The binder covers a helical surface of a hemerythrin-like domain-containing protein from Terasakiella, where acidic and amide side chains lie among hydrophobic ones. All structures and outcomes here are computed, so every change in binding is predicted, not measured. The target sequence, which may be one domain of the protein, is: MFIELTPEYMLGIEAIDEQHLKICEWINTLHDHSQKDLNPNKITETLNNLAEYTQKHFSYEEKIMFKYKLPGLAEHIKQHREFFIILEAMMDEYLMLEEEEAKPFTNRLLNFLQEWLLDHIMKEDMKIRDVMTD

The binder is a nanobody, numbered sequentially along its chain rather than by an antibody scheme, and it starts as: QVKLEESGGGLVQAGRSLRLSCAASEHFSSFLATGWFRQAPGKERESVAVIRGFSGATSYADSVKGRFTISRDNAKKTLYLQMNSLKPEDTAVYYCAARGFYSRDFGSWGQGTQVTVSS

Here is the predicted structure of the unmutated complex.
Amino acid sequence: MFIELTPEYMLGIEAIDEQHLKICEWINTLHDHSQKDLNPNKITETLNNLAEYTQKHFSYEEKIMFKYKLPGLAEHIKQHREFFIILEAMMDEYLMLEEEEAKPFTNRLLNFLQEWLLDHIMKEDMKIRDVMTD
Amino acid sequence: QVKLEESGGGLVQAGRSLRLSCAASEHFSSFLATGWFRQAPGKERESVAVIRGFSGATSYADSVKGRFTISRDNAKKTLYLQMNSLKPEDTAVYYCAARGFYSRDFGSWGQGTQVTVSS
């Protein structure tokens, strides 16, 4: 298992916590493919599924923030957009790689995904918990 | 196979505006990028405007920056090109195109719609 959300990352909001866990499942699937056979089609398929699910999750967070008039919505949307700008660029780069570059690149991609997700949860998504649980 | 269908072309006077539409058979999250291309008589097809599938980031050819705006309606599966301050040089067949996740090339294309800008 490459990434595991420990209890301090849980917001206590069932839908959001389940969505974060599902994103972690996709990241772990990407890691497994990168370690086993490094099959380009499986890597690309997994990245697409990760991107689609993450977009749905970001949309859900933004809708919740809008519905409850939570502060920081514009900044949250900006950070979500920046994530996808970076991810889309990395997906383009992956299609250009020479065979020997694939393993180091997927390791860099996995580190980006882990660091971004954990940092985003602790710094931004926890603000949702602080407002909604009070 | 993805199907793309353009509409909204026609004859228009220079300085006026026109809006092109492209109906897609799939949700735009199925594509890494979608965009508008054009081909004038005797010229190679060129990129006009592109919008990224997830971020929504846009890019434009230098010749159309400030005049053209690409946008989309995800619920309607429709891509738009708003063309303002049209010039005779904008006369071309305009194509809607989509790029999937397995190639850097745009692999799905509409049949095109003619835009003719008169003096």

The nanobody's CDR2 loop lies against target residues A51, E52, Q55, F84, I85, E88 and D92. CDR3 reaches the target's N41, T44, N48, M91, D92, L95 and M96, and CDR1 touches its E88 and M91. Each design makes swaps in the template, the best binder so far, and is compared with it. Swap positions always refer to the binder.

The first design swaps S to V at position 55 and R to K at position 104, and is strongly disfavored by the calculation. In CDR2, S55 rests on target F84 and I85 and hydrogen-bonds to E88 through both backbone and side chain. In CDR3, R104 lies against target L95 and M96. Valine lacks the hydroxyl and adds a branch, a possible cause, but the variant has no reliable pose to show this.

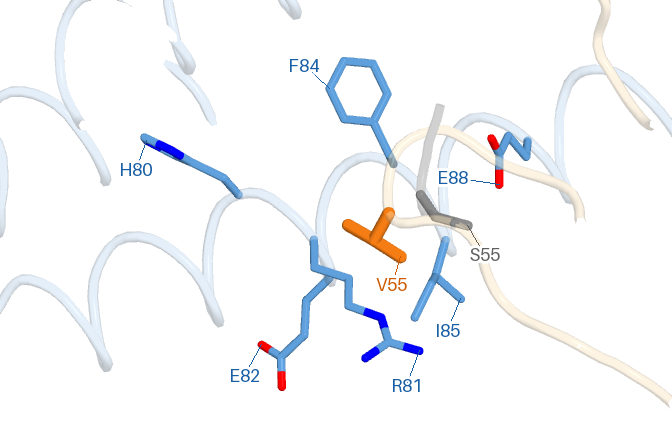
S to V at position 55, overlaid on the template pose near target F84, I85 and E88, with the old side chain gray, the new one orange and target residues blue. Here and below, any dashes link polar atoms that lie close in one sampled model; a bond that most other predictions lack is treated as absent in the text.

Swapping R to T at position 52 and Y to F at position 102 is predicted to diminish binding sharply. R52 of CDR2 leans on target E88 and forms a salt bridge with D92, while Y102 of CDR3 contacts target N41 and T44. No dependable complex emerges. Threonine may be too short to reach D92, although the lost tyrosine hydroxyl could also matter.

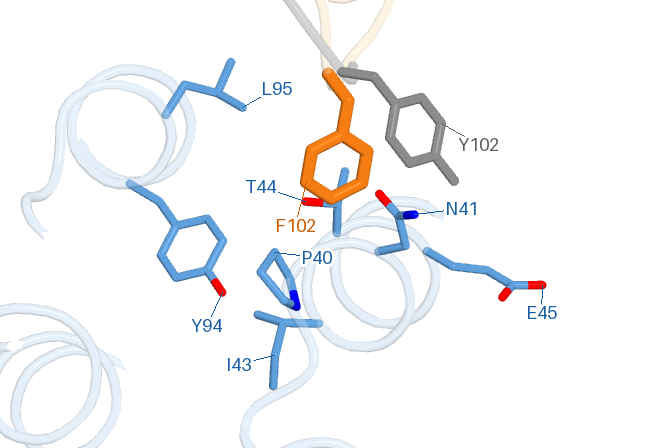
Y to F at position 102, overlaid on the template pose beside target N41 and T44.

A design with F to R at position 54 and Y to L at position 102 is computed to be highly unfavorable. The binder's F54 nestles among target A51, E52, Q55, F84 and E88, and its backbone hydrogen-bonds to Q55 and E88. Despite the nearby acids, a flexible, charged arginine may replace this ring poorly. The placement is uncertain, and the smaller side chain facing target N41 and T44 may also contribute.

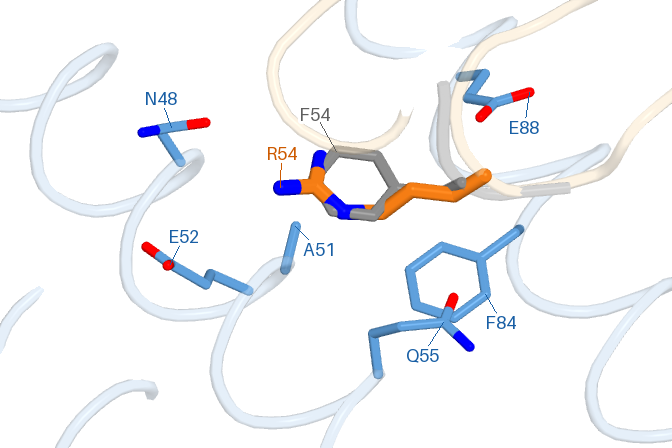
F to R at position 54, among target A51, E52, Q55, F84 and E88.

The combination of G to S at position 53 and R to K at position 104 is favored by the calculation. Serine in CDR2 only grazes target Q55 and E88, as glycine does. Lysine keeps the contact with target M96 but gives up L95, so the contacts do not explain the gain. Lysine is tolerated here, which points to valine as the likelier problem in the first design. Both swaps enter the template.

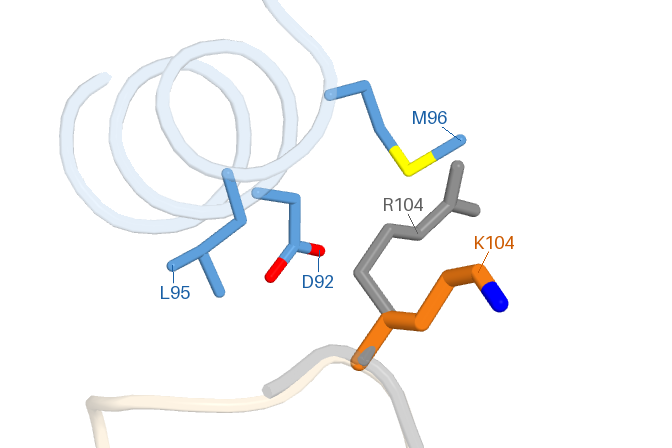
R to K at position 104, near target D92, L95 and M96.

In CDR1, S to R at position 29 with L to V at position 32 is predicted to diminish binding greatly. The template's S29 hydrogen-bonds to target E52, and its L32 sits against target M91. Arginine may be too long for the first contact, or valine too short for the second. The model cannot place the variant well enough to tell.

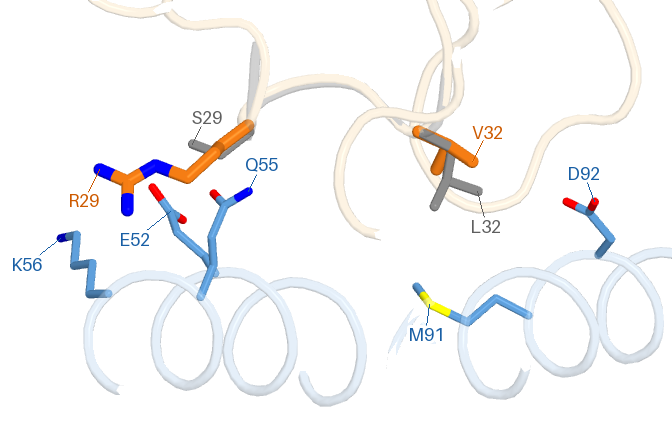
S to R at position 29 and L to V at position 32, overlaid on the template pose near target E52 and M91.

Swapping S to H at position 53 and Y to S at position 102 is computed to be unfavorable. Histidine gains a hydrogen bond to target Q55. At position 102, the ring resting on target T44 gives way to a serine that only brushes T44 and L95. The new hydrogen bond is not enough to make the pair an improvement.

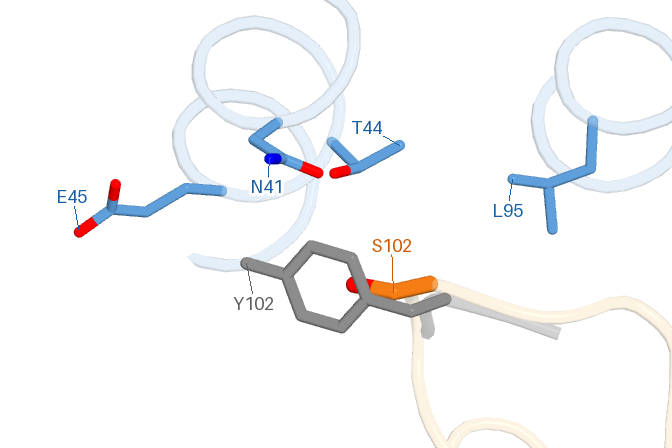
Y to S at position 102, near target N41, T44 and L95.

The calculation heavily disfavors S to E at position 55 together with A to W at position 57. The binder's S55 hydrogen-bonds to target E88, and its A57 lies at the edge of target R81 and I85. Glutamate would put a negative charge beside E88, and tryptophan would add much bulk to CDR2. Either could explain why no credible pose is found.

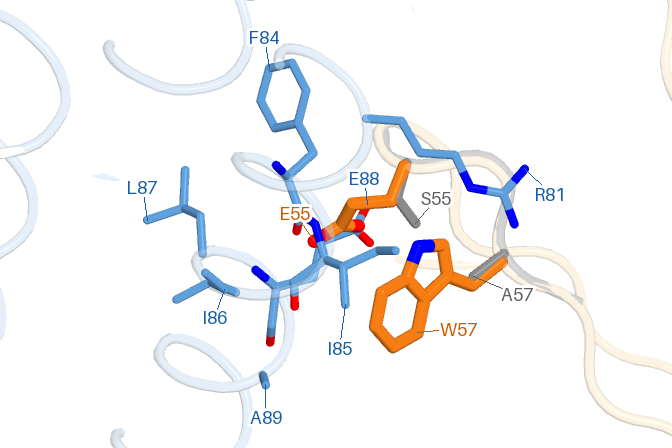
S to E at position 55 and A to W at position 57, overlaid on the template pose near target R81, I85 and E88.

With S to R at position 55 and F to L at position 101, predicted binding falls steeply. Arginine could in principle pair with target E88, but may not fit where serine tucks against target F84 and I85. Leucine replaces a CDR3 ring that contacts target N48 and M91. The binding mode is unresolved, so crowding at position 55 is only an inference.

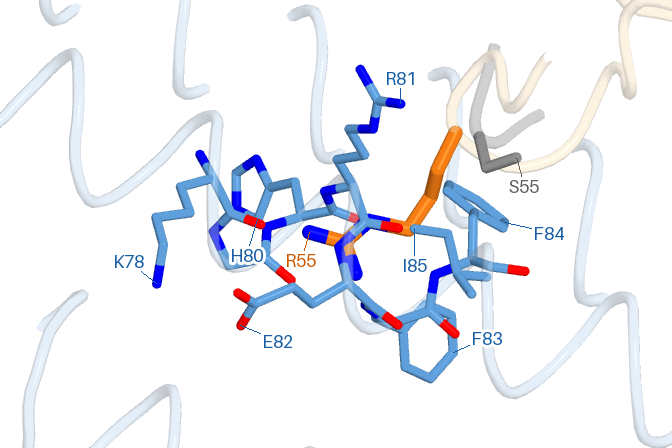
S to R at position 55, overlaid on the template pose near target R81, F84 and I85.

Swapping F to H at position 101 and Y to V at position 102 leaves predicted binding about the same. Histidine stays against target N48 and adds a hydrogen bond to it, but loses M91. Valine trades the packing on target T44 for glancing contact with N41, T44 and L95. These two aromatic residues of CDR3 thus appear replaceable, though the template stays as it is.

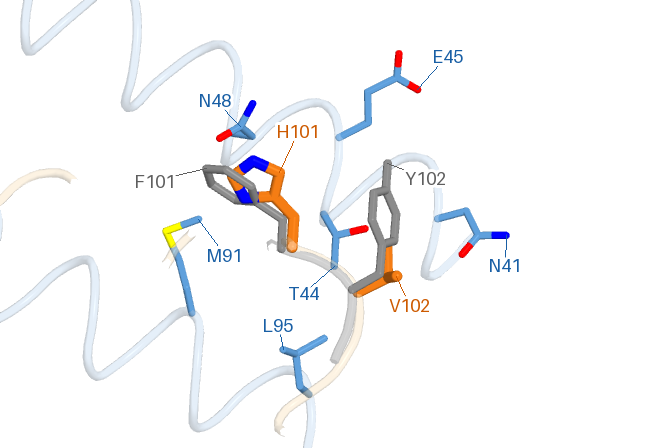
F to H at position 101 and Y to V at position 102, near target T44, N48 and M91.

A design carrying S to K at position 53 and Y to S at position 102 is predicted to boost binding. Lysine forms a salt bridge with target E52, while serine again makes only light contact with target T44 and L95. The binder's F101 shifts from target M91 toward T44 and E45, and its K104 loosens from target M96. The disfavored design with H53 differs only at position 53, so lysine accounts for the advantage over it, probably through the charge pair. Both swaps are carried forward.

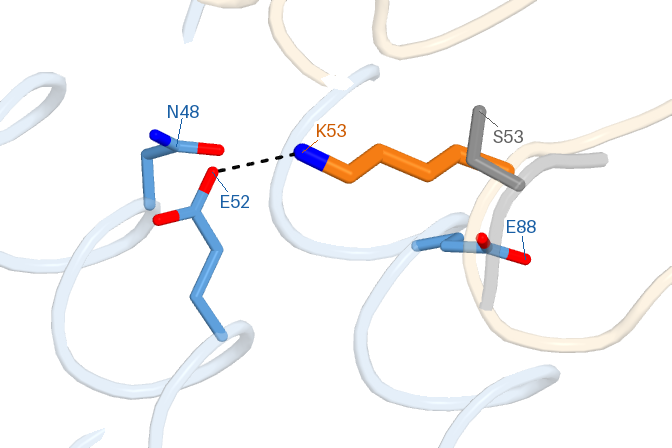
S to K at position 53, near target N48, E52 and E88.

The pairing of F to R at position 101 and K to R at position 104 is disfavored by the calculation. R101 keeps the contact with target N48, loses T44 and E45, and gains a hydrogen bond to N49 and a salt bridge with E52. R104 settles against target L95, which lysine only skims. The added contacts do not explain the loss, although R101 may compete with the binder's K53 for the same acid.

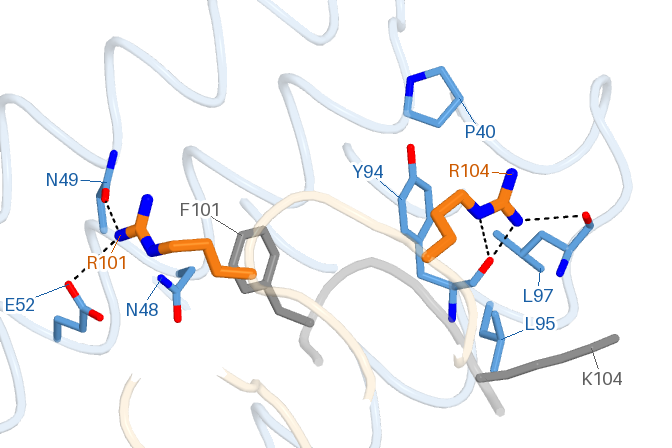
F to R at position 101 and K to R at position 104, near target N48, N49, E52 and L95.

Swapping F to L at position 54 and S to N at position 55 is computed to be strongly unfavorable. In this template, F54 still lies between target A51, E52, Q55, F84 and E88, and S55 has an additional backbone hydrogen bond to target R81. Leucine lacks the flat ring, and asparagine is polar but larger than serine. The pair may disturb a close fit, as the model no longer places the binder convincingly.

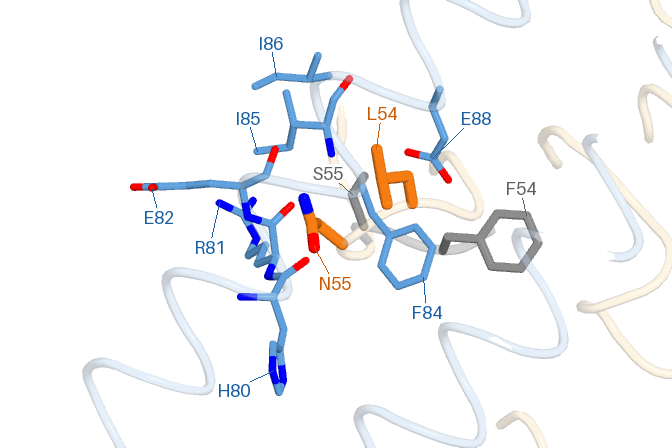
F to L at position 54 and S to N at position 55, overlaid on the template pose near target R81, F84, I85 and E88.

For F to L at position 54 with S to L at position 55, the calculation predicts greatly diminished binding. Leucine at position 55 might seem suited to target F84 and I85, but it cannot make the side-chain hydrogen bond to E88. Again there is no trustworthy pose. This design shares L54 with the preceding one, so loss of the ring could underlie both results.

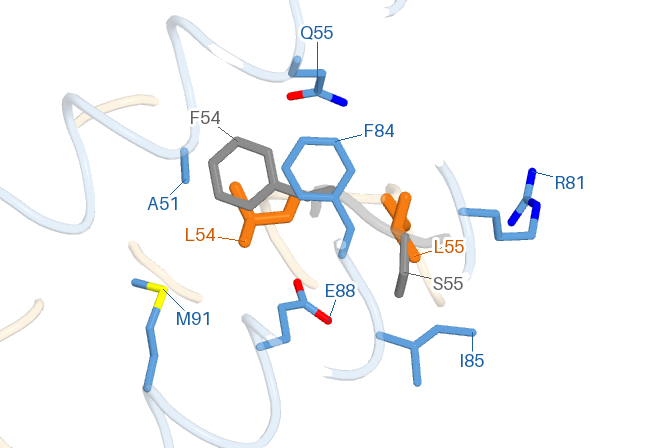
F to L at position 54 and S to L at position 55, near target Q55, F84, I85 and E88.

The swaps R to Y at position 52 and F to V at position 101 are together computed to be favorable. Tyrosine replaces the salt bridge to target D92 with a hydrogen bond and lies against both E88 and D92. Valine leaves target T44 and E45, keeps N48 and picks up M91. The binder's S102 now hydrogen-bonds to target T44, and its K104 returns to target M96. CDR3 may seat better with the smaller residue, but neither swap is tested alone. Both join the template.

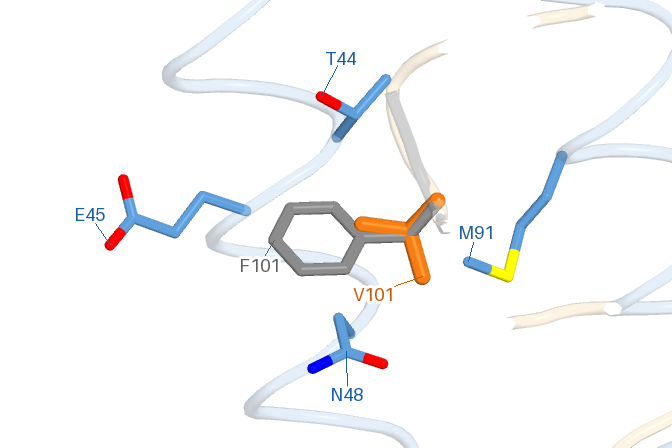
F to V at position 101, near target T44, E45, N48 and M91.

Swapping Y to Q at position 52 and R to Y at position 99 is strongly disfavored by the calculation. Y52 and the CDR3 residue R99 both engage target D92, by a hydrogen bond and a salt bridge respectively. Glutamine gives up the ring against target E88, and tyrosine removes the positive charge. Weakening both links to D92 may be why the model finds no secure placement.

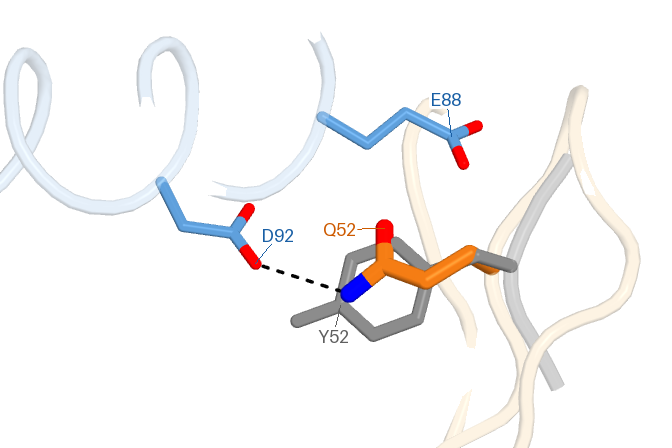
Y to Q at position 52, beside target E88 and D92.

A design with S to R at position 55 and R to Y at position 99 is predicted to diminish binding severely. It retains Y52, but removes both the hydroxyl that meets target E88 and the charge that meets target D92. Its pose is unreliable, and since each swap has already appeared in a strongly disfavored pair, neither can be singled out.

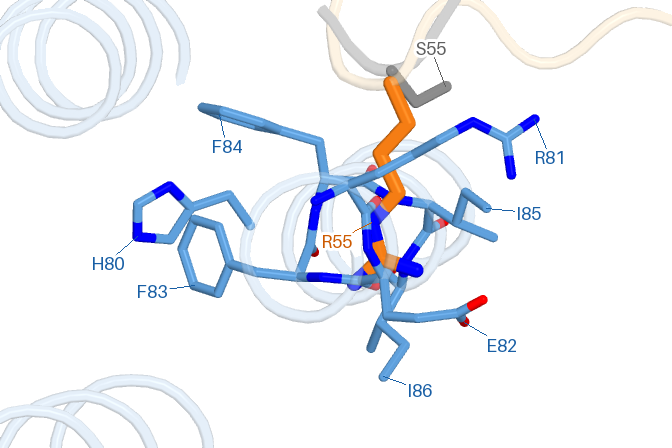
S to R at position 55, overlaid on the template pose near target R81, F84 and I85.

The combination of S to H at position 55 and R to Y at position 99 is computed to be very unfavorable. Histidine can donate a hydrogen bond, but its ring may crowd the space serine occupies by target R81, F84, I85 and E88. The salt bridge to target D92 is also removed, and no well-defined complex results.

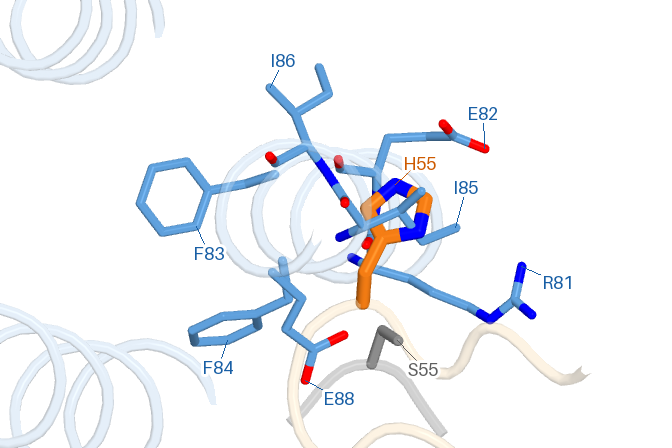
S to H at position 55, overlaid on the template pose near target R81, F84, I85 and E88.

The best design overall carries Y52, K53, V101, S102 and K104. It is strongly favored over the starting nanobody by the calculation, and its interface is modelled with confidence. Its sequence is: QVKLEESGGGLVQAGRSLRLSCAASEHFSSFLATGWFRQAPGKERESVAVIYKFSGATSYADSVKGRFTISRDNAKKTLYLQMNSLKPEDTAVYYCAARGVSSKDFGSWGQGTQVTVSS

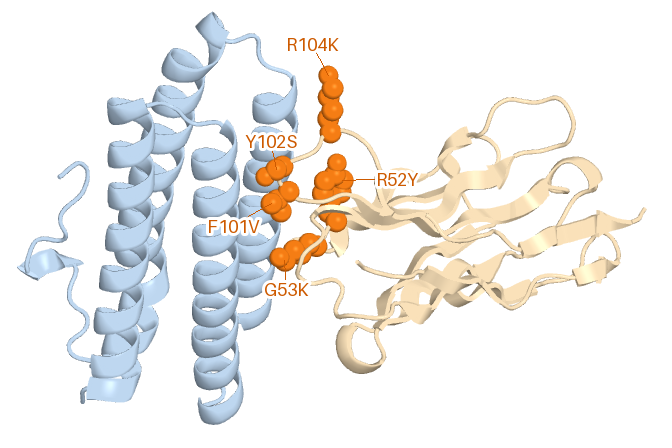
The final complex, with the target pale blue, the binder pale orange and side chains that differ from the start shown as orange spheres.

For this target, the predictions favor a CDR2 that keeps F54 against the target's A51, E52, Q55, F84 and E88, and a small hydroxyl, S55, bonded to target E88. Every design that replaces either is strongly disfavored, though always alongside a second swap. The target's acids appear best served by a lysine at position 53 for E52, and by R99 with a long hydrogen-bond donor at position 52 for D92. Tyrosine or arginine fills that role, whereas designs with threonine or glutamine fare badly.

Elsewhere, the predictions favor keeping S29 and L32 in CDR1 and allow more freedom at the CDR3 tip. The preferred set is a compact hydrophobic V101 against target N48 and M91, S102 bonded to target T44, and K104 against target M96. The predictions argue against larger side chains at position 55, losing the ring at position 54 or the charge at position 99, and adding arginines merely because the surface is acidic.